Biochemist: The target is an archaeal 2Fe-2S ferredoxin, with this sequence: MAGDGTTVTDPKGRPQPGYERHVFICGHERPPDAARPCCAGRDSLAVLKQMKATAREAGLTGVRVQKSGCLDFCENGISCVVYPEGVWYRIADPERDVPEIIERHLRHGEVVERCLMKF

The starting minibinder is: QFNFFEDDFDDDDEMSAYDYLDTFIVKKHYEYLRKGDHKKSLEVLKEMLDDFKNGRVYSFSSFLKEKFSDDEIRSALRYAKEWLERMIDYWERQ

Structure prediction before any mutation:
Amino acid sequence: MAGDGTTVTDPKGRPQPGYERHVFICGHERPPDAARPCCAGRDSLAVLKQMKATAREAGLTGVRVQKSGCLDFCENGISCVVYPEGVWYRIADPERDVPEIIERHLRHGEVVERCLMKF
Amino acid sequence: QFNFFEDDFDDDDEMSAYDYLDTFIVKKHYEYLRKGDHKKSLEVLKEMLDDFKNGRVYSFSSFLKEKFSDDEIRSALRYAKEWLERMIDYWERQ
Repeated sequence: MAGDGTTVTDPKGRPQPGYERHVFICGHERPPDAARPCCAGRDSLAVLKQMKATAREAGLTGVRVQKSGCLDFCENGISCVVYPEGVWYRIADPERDVPEIIERHLRHGEVVERCLMKF
Repeated sequence: QFNFFEDDFDDDDEMSAYDYLDTFIVKKHYEYLRKGDHKKSLEVLKEMLDDFKNGRVYSFSSFLKEKFSDDEIRSALRYAKEWLERMIDYWERQ
């Protein structure tokens, strides 16, 4: 251990924080009577699990997929942000959209224009 | 090649202090990236890093202290600083 000082520790126990790409999928829930829809109500947590599994099956080693809080765009479908590029996607059809984002953006660094969130 | 994603299959619905900081960073960075102001988006990342290093408190800090222990917040801030350093390095190379 390089033990000259405090080692930064991820709560998941990884040796250091940081991946080549971070994917944030909105898992925000609102009260059932809220006027604005939420991503959890659109089953975003299932999409989160799908994306984690699909990235693993694709052999990606430098990608983190994680839940985020509210990203303020739940009205546009399930919100997905890919860092470091800061690209925002709307996932409207996970069976089509997740594999395309993984292969084009997460593996090859190509923005998937058809999935871009429109503001 | 072994299952380094297995620890990431945590489906806990509760947001950690790390999750709140990640969301804050993304939303703050997004304000400038959405406007197409890429220079300012890099500058805001550097401002956040400097603030975190110097203990400067954002308005959400009172909220974090209500929900999390000091140790949890300290760990999350350390993680956020290292992550910000990696993001700044990336954006400077673009």

Structural biologist: All the structures and binding effects here are computed rather than measured.

Biochemist: The first mutant is L33R. Binder L33, in helix 1, packs against target G86. What does arginine do there?

Structural biologist: It is expected to hurt, so the starting sequence remains the working design. No reliable pose emerges. Glycine leaves its backbone exposed, and a leucine may rest on that more easily than a long, charged side chain.

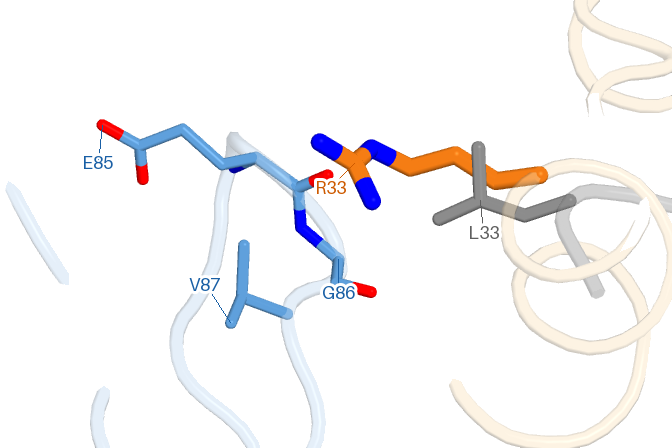
L33R beside target E85, G86 and V87, with the old side chain gray, the new one orange and target residues blue. Each close-up shows one of several predicted models, with close polar atoms joined by dashes; only those that persist from model to model count as bonds in the text.

Biochemist: What about L33E+Y90F? The same leucine leaves target G86, and binder Y90, in helix 4, lies against target P84 and E85.

Structural biologist: Predicted affinity is lower, and neither edit is kept. The placement is too uncertain to read contacts from. Position 33 may dislike either charge, but the loss of the tyrosine hydroxyl could also be responsible.

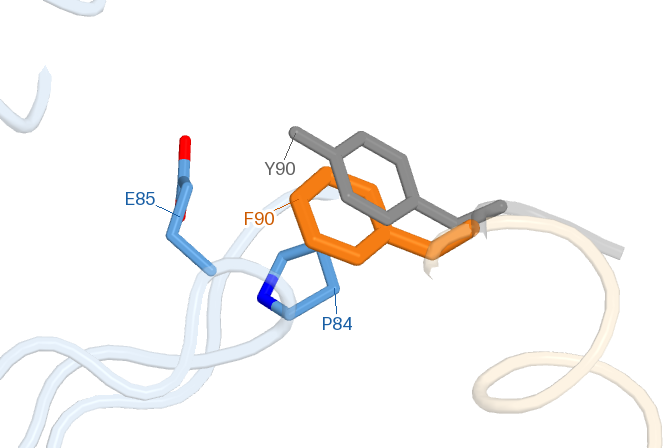
Y90F with target P84 and E85.

Biochemist: In helix 4, binder M87 rests on target Y83. How does M87L fare?

Structural biologist: It is predicted to bind much more tightly and becomes the working design. The pose shifts: L87 touches both Y83 and P84 of the target, and binder V26 gains contact with target W88. A branched, less flexible side chain probably fits these rings better and lets the neighboring helix settle.

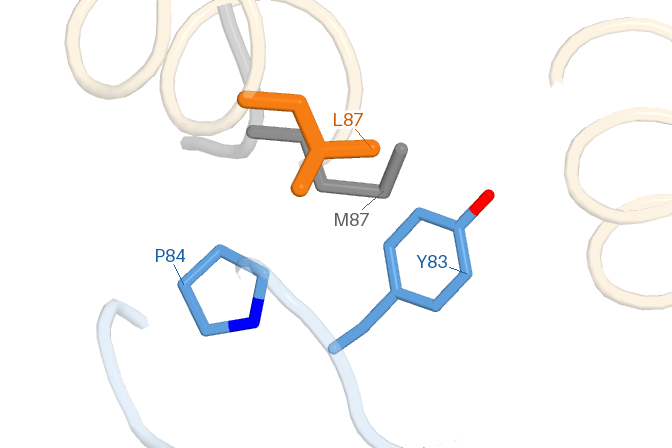
M87L with target Y83 and P84.

Biochemist: F2E+F4L changes two phenylalanines in the binder's N-terminal loop, neither in steady contact with the target. Any effect?

Structural biologist: Predicted affinity is essentially unchanged, and the edits are not carried forward. The new residues find no lasting partners either, which probably explains the indifference.

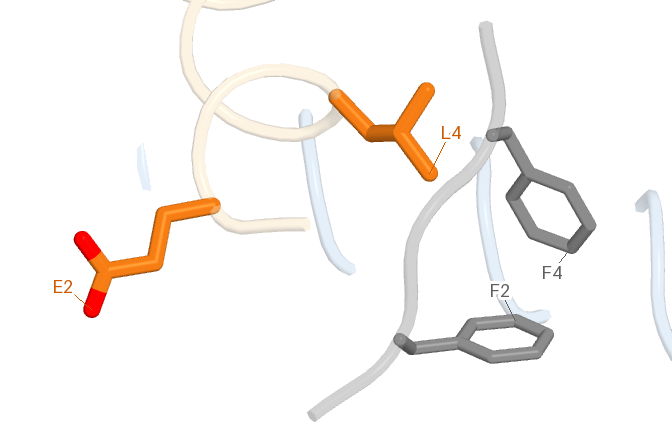
F2E+F4L, with no target residue near enough to be drawn.

Biochemist: Further along that loop, binder D11 forms a salt bridge with target K49. What happens with D11P?

Structural biologist: It underperforms badly in silico and is dropped, with no trustworthy pose. Proline removes the negative charge and the backbone NH while restricting the loop's shape. Any of these could disturb its fit against a lysine-rich surface.

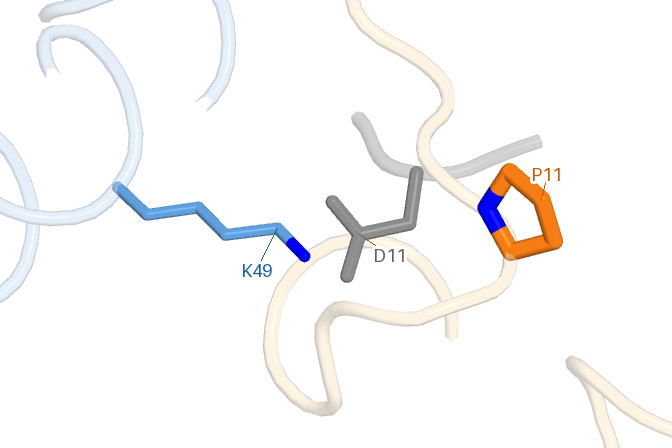
D11P with target K49.

Biochemist: Now K27I+S75M. Binder K27, in helix 1, hydrogen-bonds to the backbone of target C70, lies against L71 and forms a salt bridge with D72. Binder S75, in helix 4, only grazes target V8 and T9.

Structural biologist: This mutant is predicted to bind far more weakly and is set aside. Its pose is unresolved. Isoleucine cannot make the lysine's polar interactions, a plausible cause, though methionine might also crowd the target's N-terminal stretch.

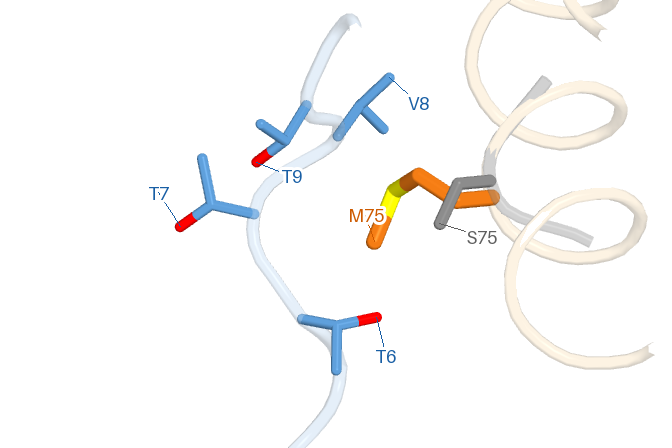
S75M with target T6, T7, V8 and T9.

Biochemist: And F5Y+R86W? Binder F5, in the loop, has no regular partner, while binder R86, in helix 4, sits against target G18.

Structural biologist: The pair is expected to help, and both edits join the working design. Y5 packs against target Y19, and W86 spans target G18, Y19 and P84. Binder D19, V26 and Y79 gain contacts with target Q66, V81 and R14, respectively, while binder W83 leaves target H22 and binder W91 leaves target E85. Broader aromatic packing around target Y19 may explain the gain, but the edits cannot be credited separately.

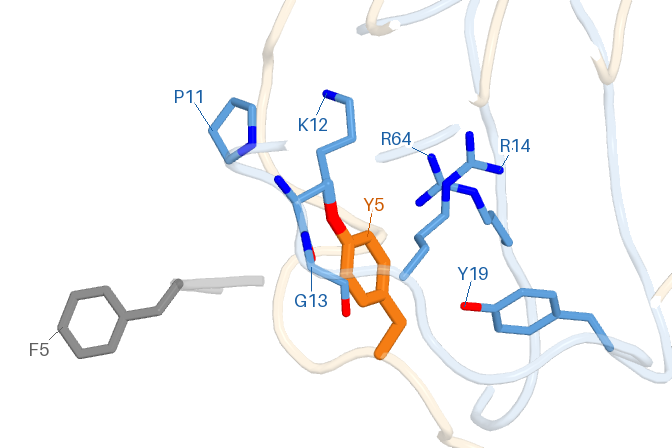
F5Y with nearby target residues, including K12, R14, Y19 and R64.

Biochemist: D19E+Y30F alters helix 1. Binder D19 has a salt bridge with target R14 and a hydrogen bond to Q66. Binder Y30 nestles against target F73, W88 and F119.

Structural biologist: Predicted affinity is higher, so the working design takes both. E19 pairs with target K12 instead, and F30 keeps the same aromatic neighbors. Binder D11 now touches target L48, forms a salt bridge with K52 and makes a backbone hydrogen bond to K67. Glutamate's longer reach, a less polar ring in the aromatic patch, or the better-seated loop could each contribute.

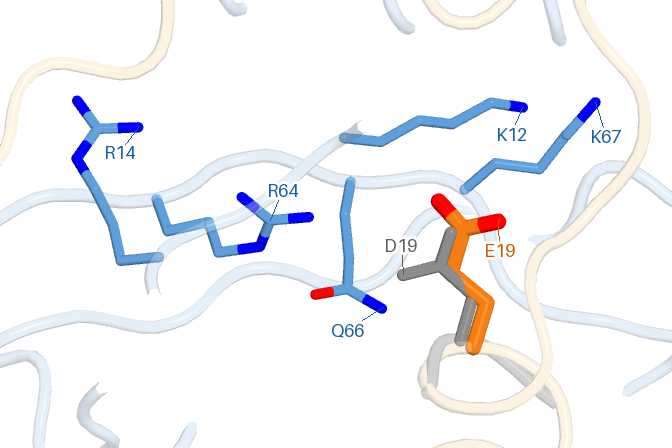
D19E with target K12, R14, R64, Q66 and K67.

Biochemist: What does L33Q+Y90H do? Binder L33 still rests on target G86, and binder Y90 on target P84.

Structural biologist: It underperforms in silico and is not adopted. Q33 hydrogen-bonds to target Y83 and the G86 backbone, and H90 stays on P84, but the pose moves and binder E19 loses target K12. New hydrogen bonds need not repay the cost of shedding water. Every polar replacement of L33 so far points toward a nonpolar preference, although only L33R tests that alone.

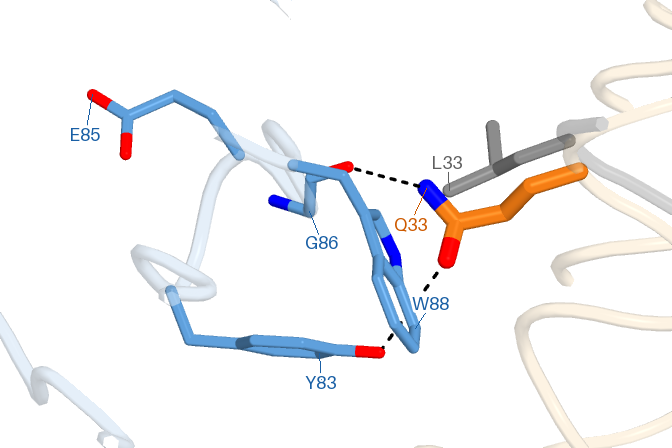
L33Q with target Y83, E85, G86 and W88.

Biochemist: Binder E14, in the loop, just brushes target K12. What about E14M?

Structural biologist: It is expected to hurt a great deal and is discarded. Methionine brushes K12 too, but the pose changes. Binder D11 loses target L48, K52 and K67, with binder D10 taking over K52. The local contacts don't explain so large an effect; perhaps the loop's overall negative charge helps position it.

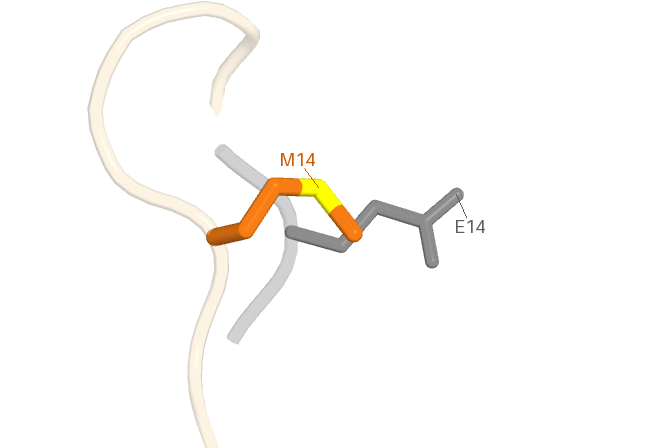
E14M, with no target residue close enough to appear.

Biochemist: E72R reverses a charge in helix 4, where binder E72 has no stable contact with the target. Does it matter?

Structural biologist: Predicted affinity is much lower, so glutamate stays. R72 has no steady partner either. In a shifted pose, binder R34 reaches target F119 and binder W83 hydrogen-bonds to target H22, but binder D11 loses target L48 and K52, and binder Y18 comes off target T9. The cause is unclear, though longer-range electrostatics is a possibility.

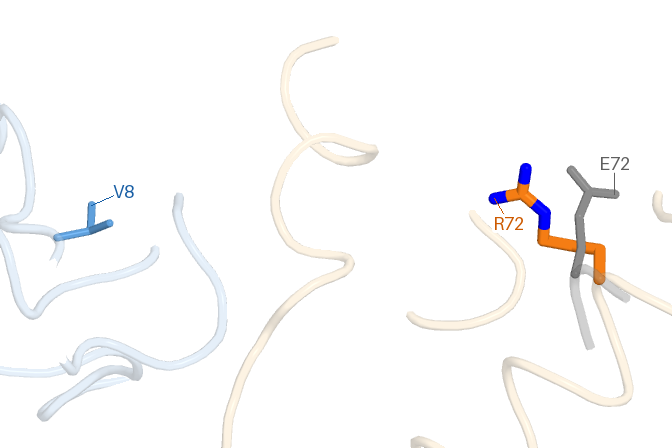
E72R with target V8.

Biochemist: Binder Y18, in helix 1, lies along target T9 and D10 and hydrogen-bonds to the D10 backbone. How does Y18F compare?

Structural biologist: It is predicted to bind more weakly, and tyrosine is retained. F18 spreads over target V8 through P11 without the hydrogen bond. The binder repositions: its D11 loses target L48, K52 and K67, its D10 pairs with K52, and its D13 and M15 meet target R64. The hydroxyl probably fixes the alignment in a way that extra packing cannot replace.

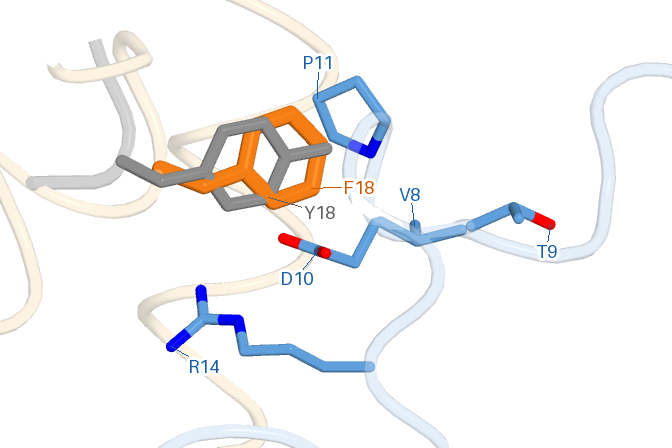
Y18F with target V8, T9, D10, P11 and R14.

Biochemist: In the loop, binder D7 forms a salt bridge with target R64. What follows from D7L?

Structural biologist: In silico it underperforms by a wide margin and is rejected. Leucine finds no consistent partner, the pose shifts, and binder D11 again parts from target L48, K52 and K67. The salt bridge probably tethers the loop and supports its other contacts.

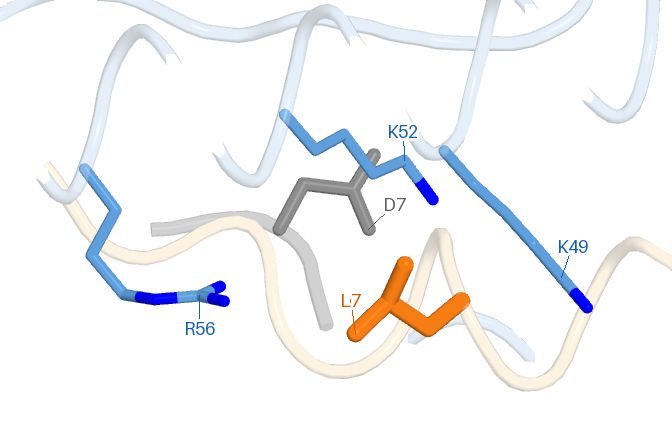
D7L with target K49, K52 and R56.

Biochemist: F30L keeps a hydrophobic residue where binder F30 meets target F73, W88 and F119. What is the prediction?

Structural biologist: It is expected to hurt severely, so phenylalanine remains. Of those partners, L30 reaches only W88. Binder T23 and R34 pick up target S68 and F119, but binder K27 slips off target L71, and binder Y79 and W83 lose target P17. Tyrosine and phenylalanine both span the patch, which suggests that it needs a ring's size and flat shape.

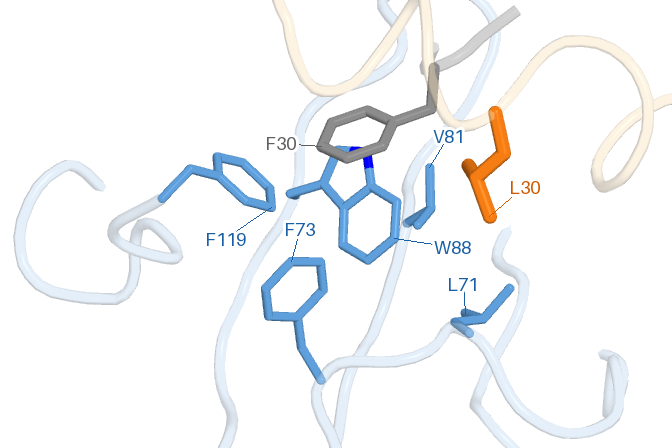
F30L with target L71, F73, V81, W88 and F119.

Biochemist: Binder F9, in the loop, leans on target K12. And F9Y?

Structural biologist: It performs about equally in silico, and the working design keeps F9. Tyrosine leans on K12 too. The ring presumably supplies the contact, with little role for the hydroxyl.

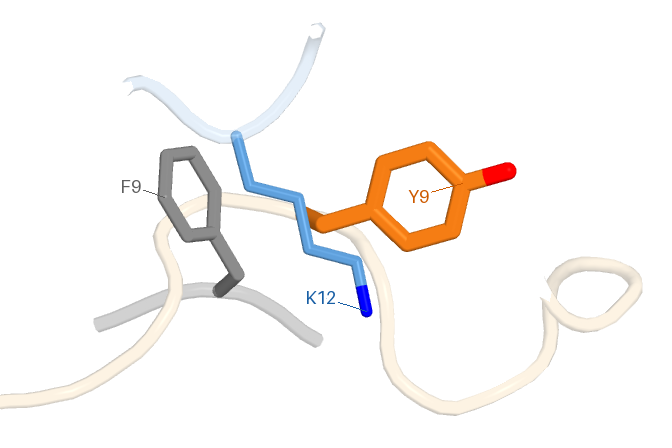
F9Y with target K12.

Biochemist: Consider F4P+K27Q. Binder F4 now skims target R14, and binder K27 still engages target C70, L71 and D72.

Structural biologist: Predicted affinity is lower, and neither edit is kept. P4 makes a backbone hydrogen bond with target Y19. Q27 keeps the bond to the C70 backbone but loses L71 and the D72 salt bridge. As the pose shifts, binder Y18 stops packing against target T9 and D10, and binder E19 loses target K12. Both mutants lacking K27 suggest that its charge matters, but each carries another edit.

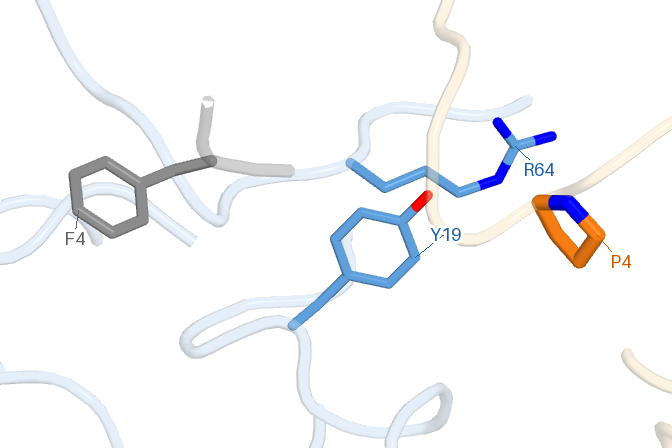
F4P with target Y19 and R64.

Biochemist: Which design comes out best overall?

Structural biologist: The one carrying F5Y+D19E+Y30F+R86W+M87L. It is predicted to bind far more tightly than the starting design, and its interface is modelled with confidence. Its sequence is: QFNFYEDDFDDDDEMSAYEYLDTFIVKKHFEYLRKGDHKKSLEVLKEMLDDFKNGRVYSFSSFLKEKFSDDEIRSALRYAKEWLEWLIDYWERQ

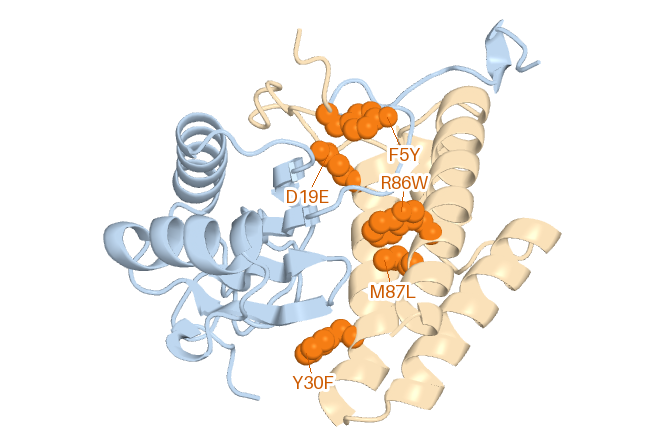
The final complex, with the target pale blue, the binder pale orange and side chains that differ from the start as orange spheres.

Biochemist: So what does this target want from a binder?

Structural biologist: The predictions favor a hydrophobic center with polar anchors around it. On the binder, that means an aromatic ring at 30 against target F73, W88 and F119, leucine rather than methionine at 87 against target Y83 and P84, and leucine at 33 over target G86. Binder V26 and W83 cover target F24 and Y83, though neither is tested by an edit. Binder Y5 and W86, around target Y19, are favored as a pair.

For anchors, the predictions favor an acidic binder loop, with D7 facing target R64 and D11 facing target K52. They also favor binder Y18 with its hydroxyl on the target D10 backbone and, less certainly, binder E19 beside target K12 and binder K27 beside target D72.

They argue against shrinking position 30 to leucine, putting polar residues at 33, placing proline at 11, or making 7 or 14 hydrophobic. Binder positions 2, 4 and 9 tolerate some substitutions, but a lack of contacts does not make a position free to change, as the large predicted cost of E72R shows.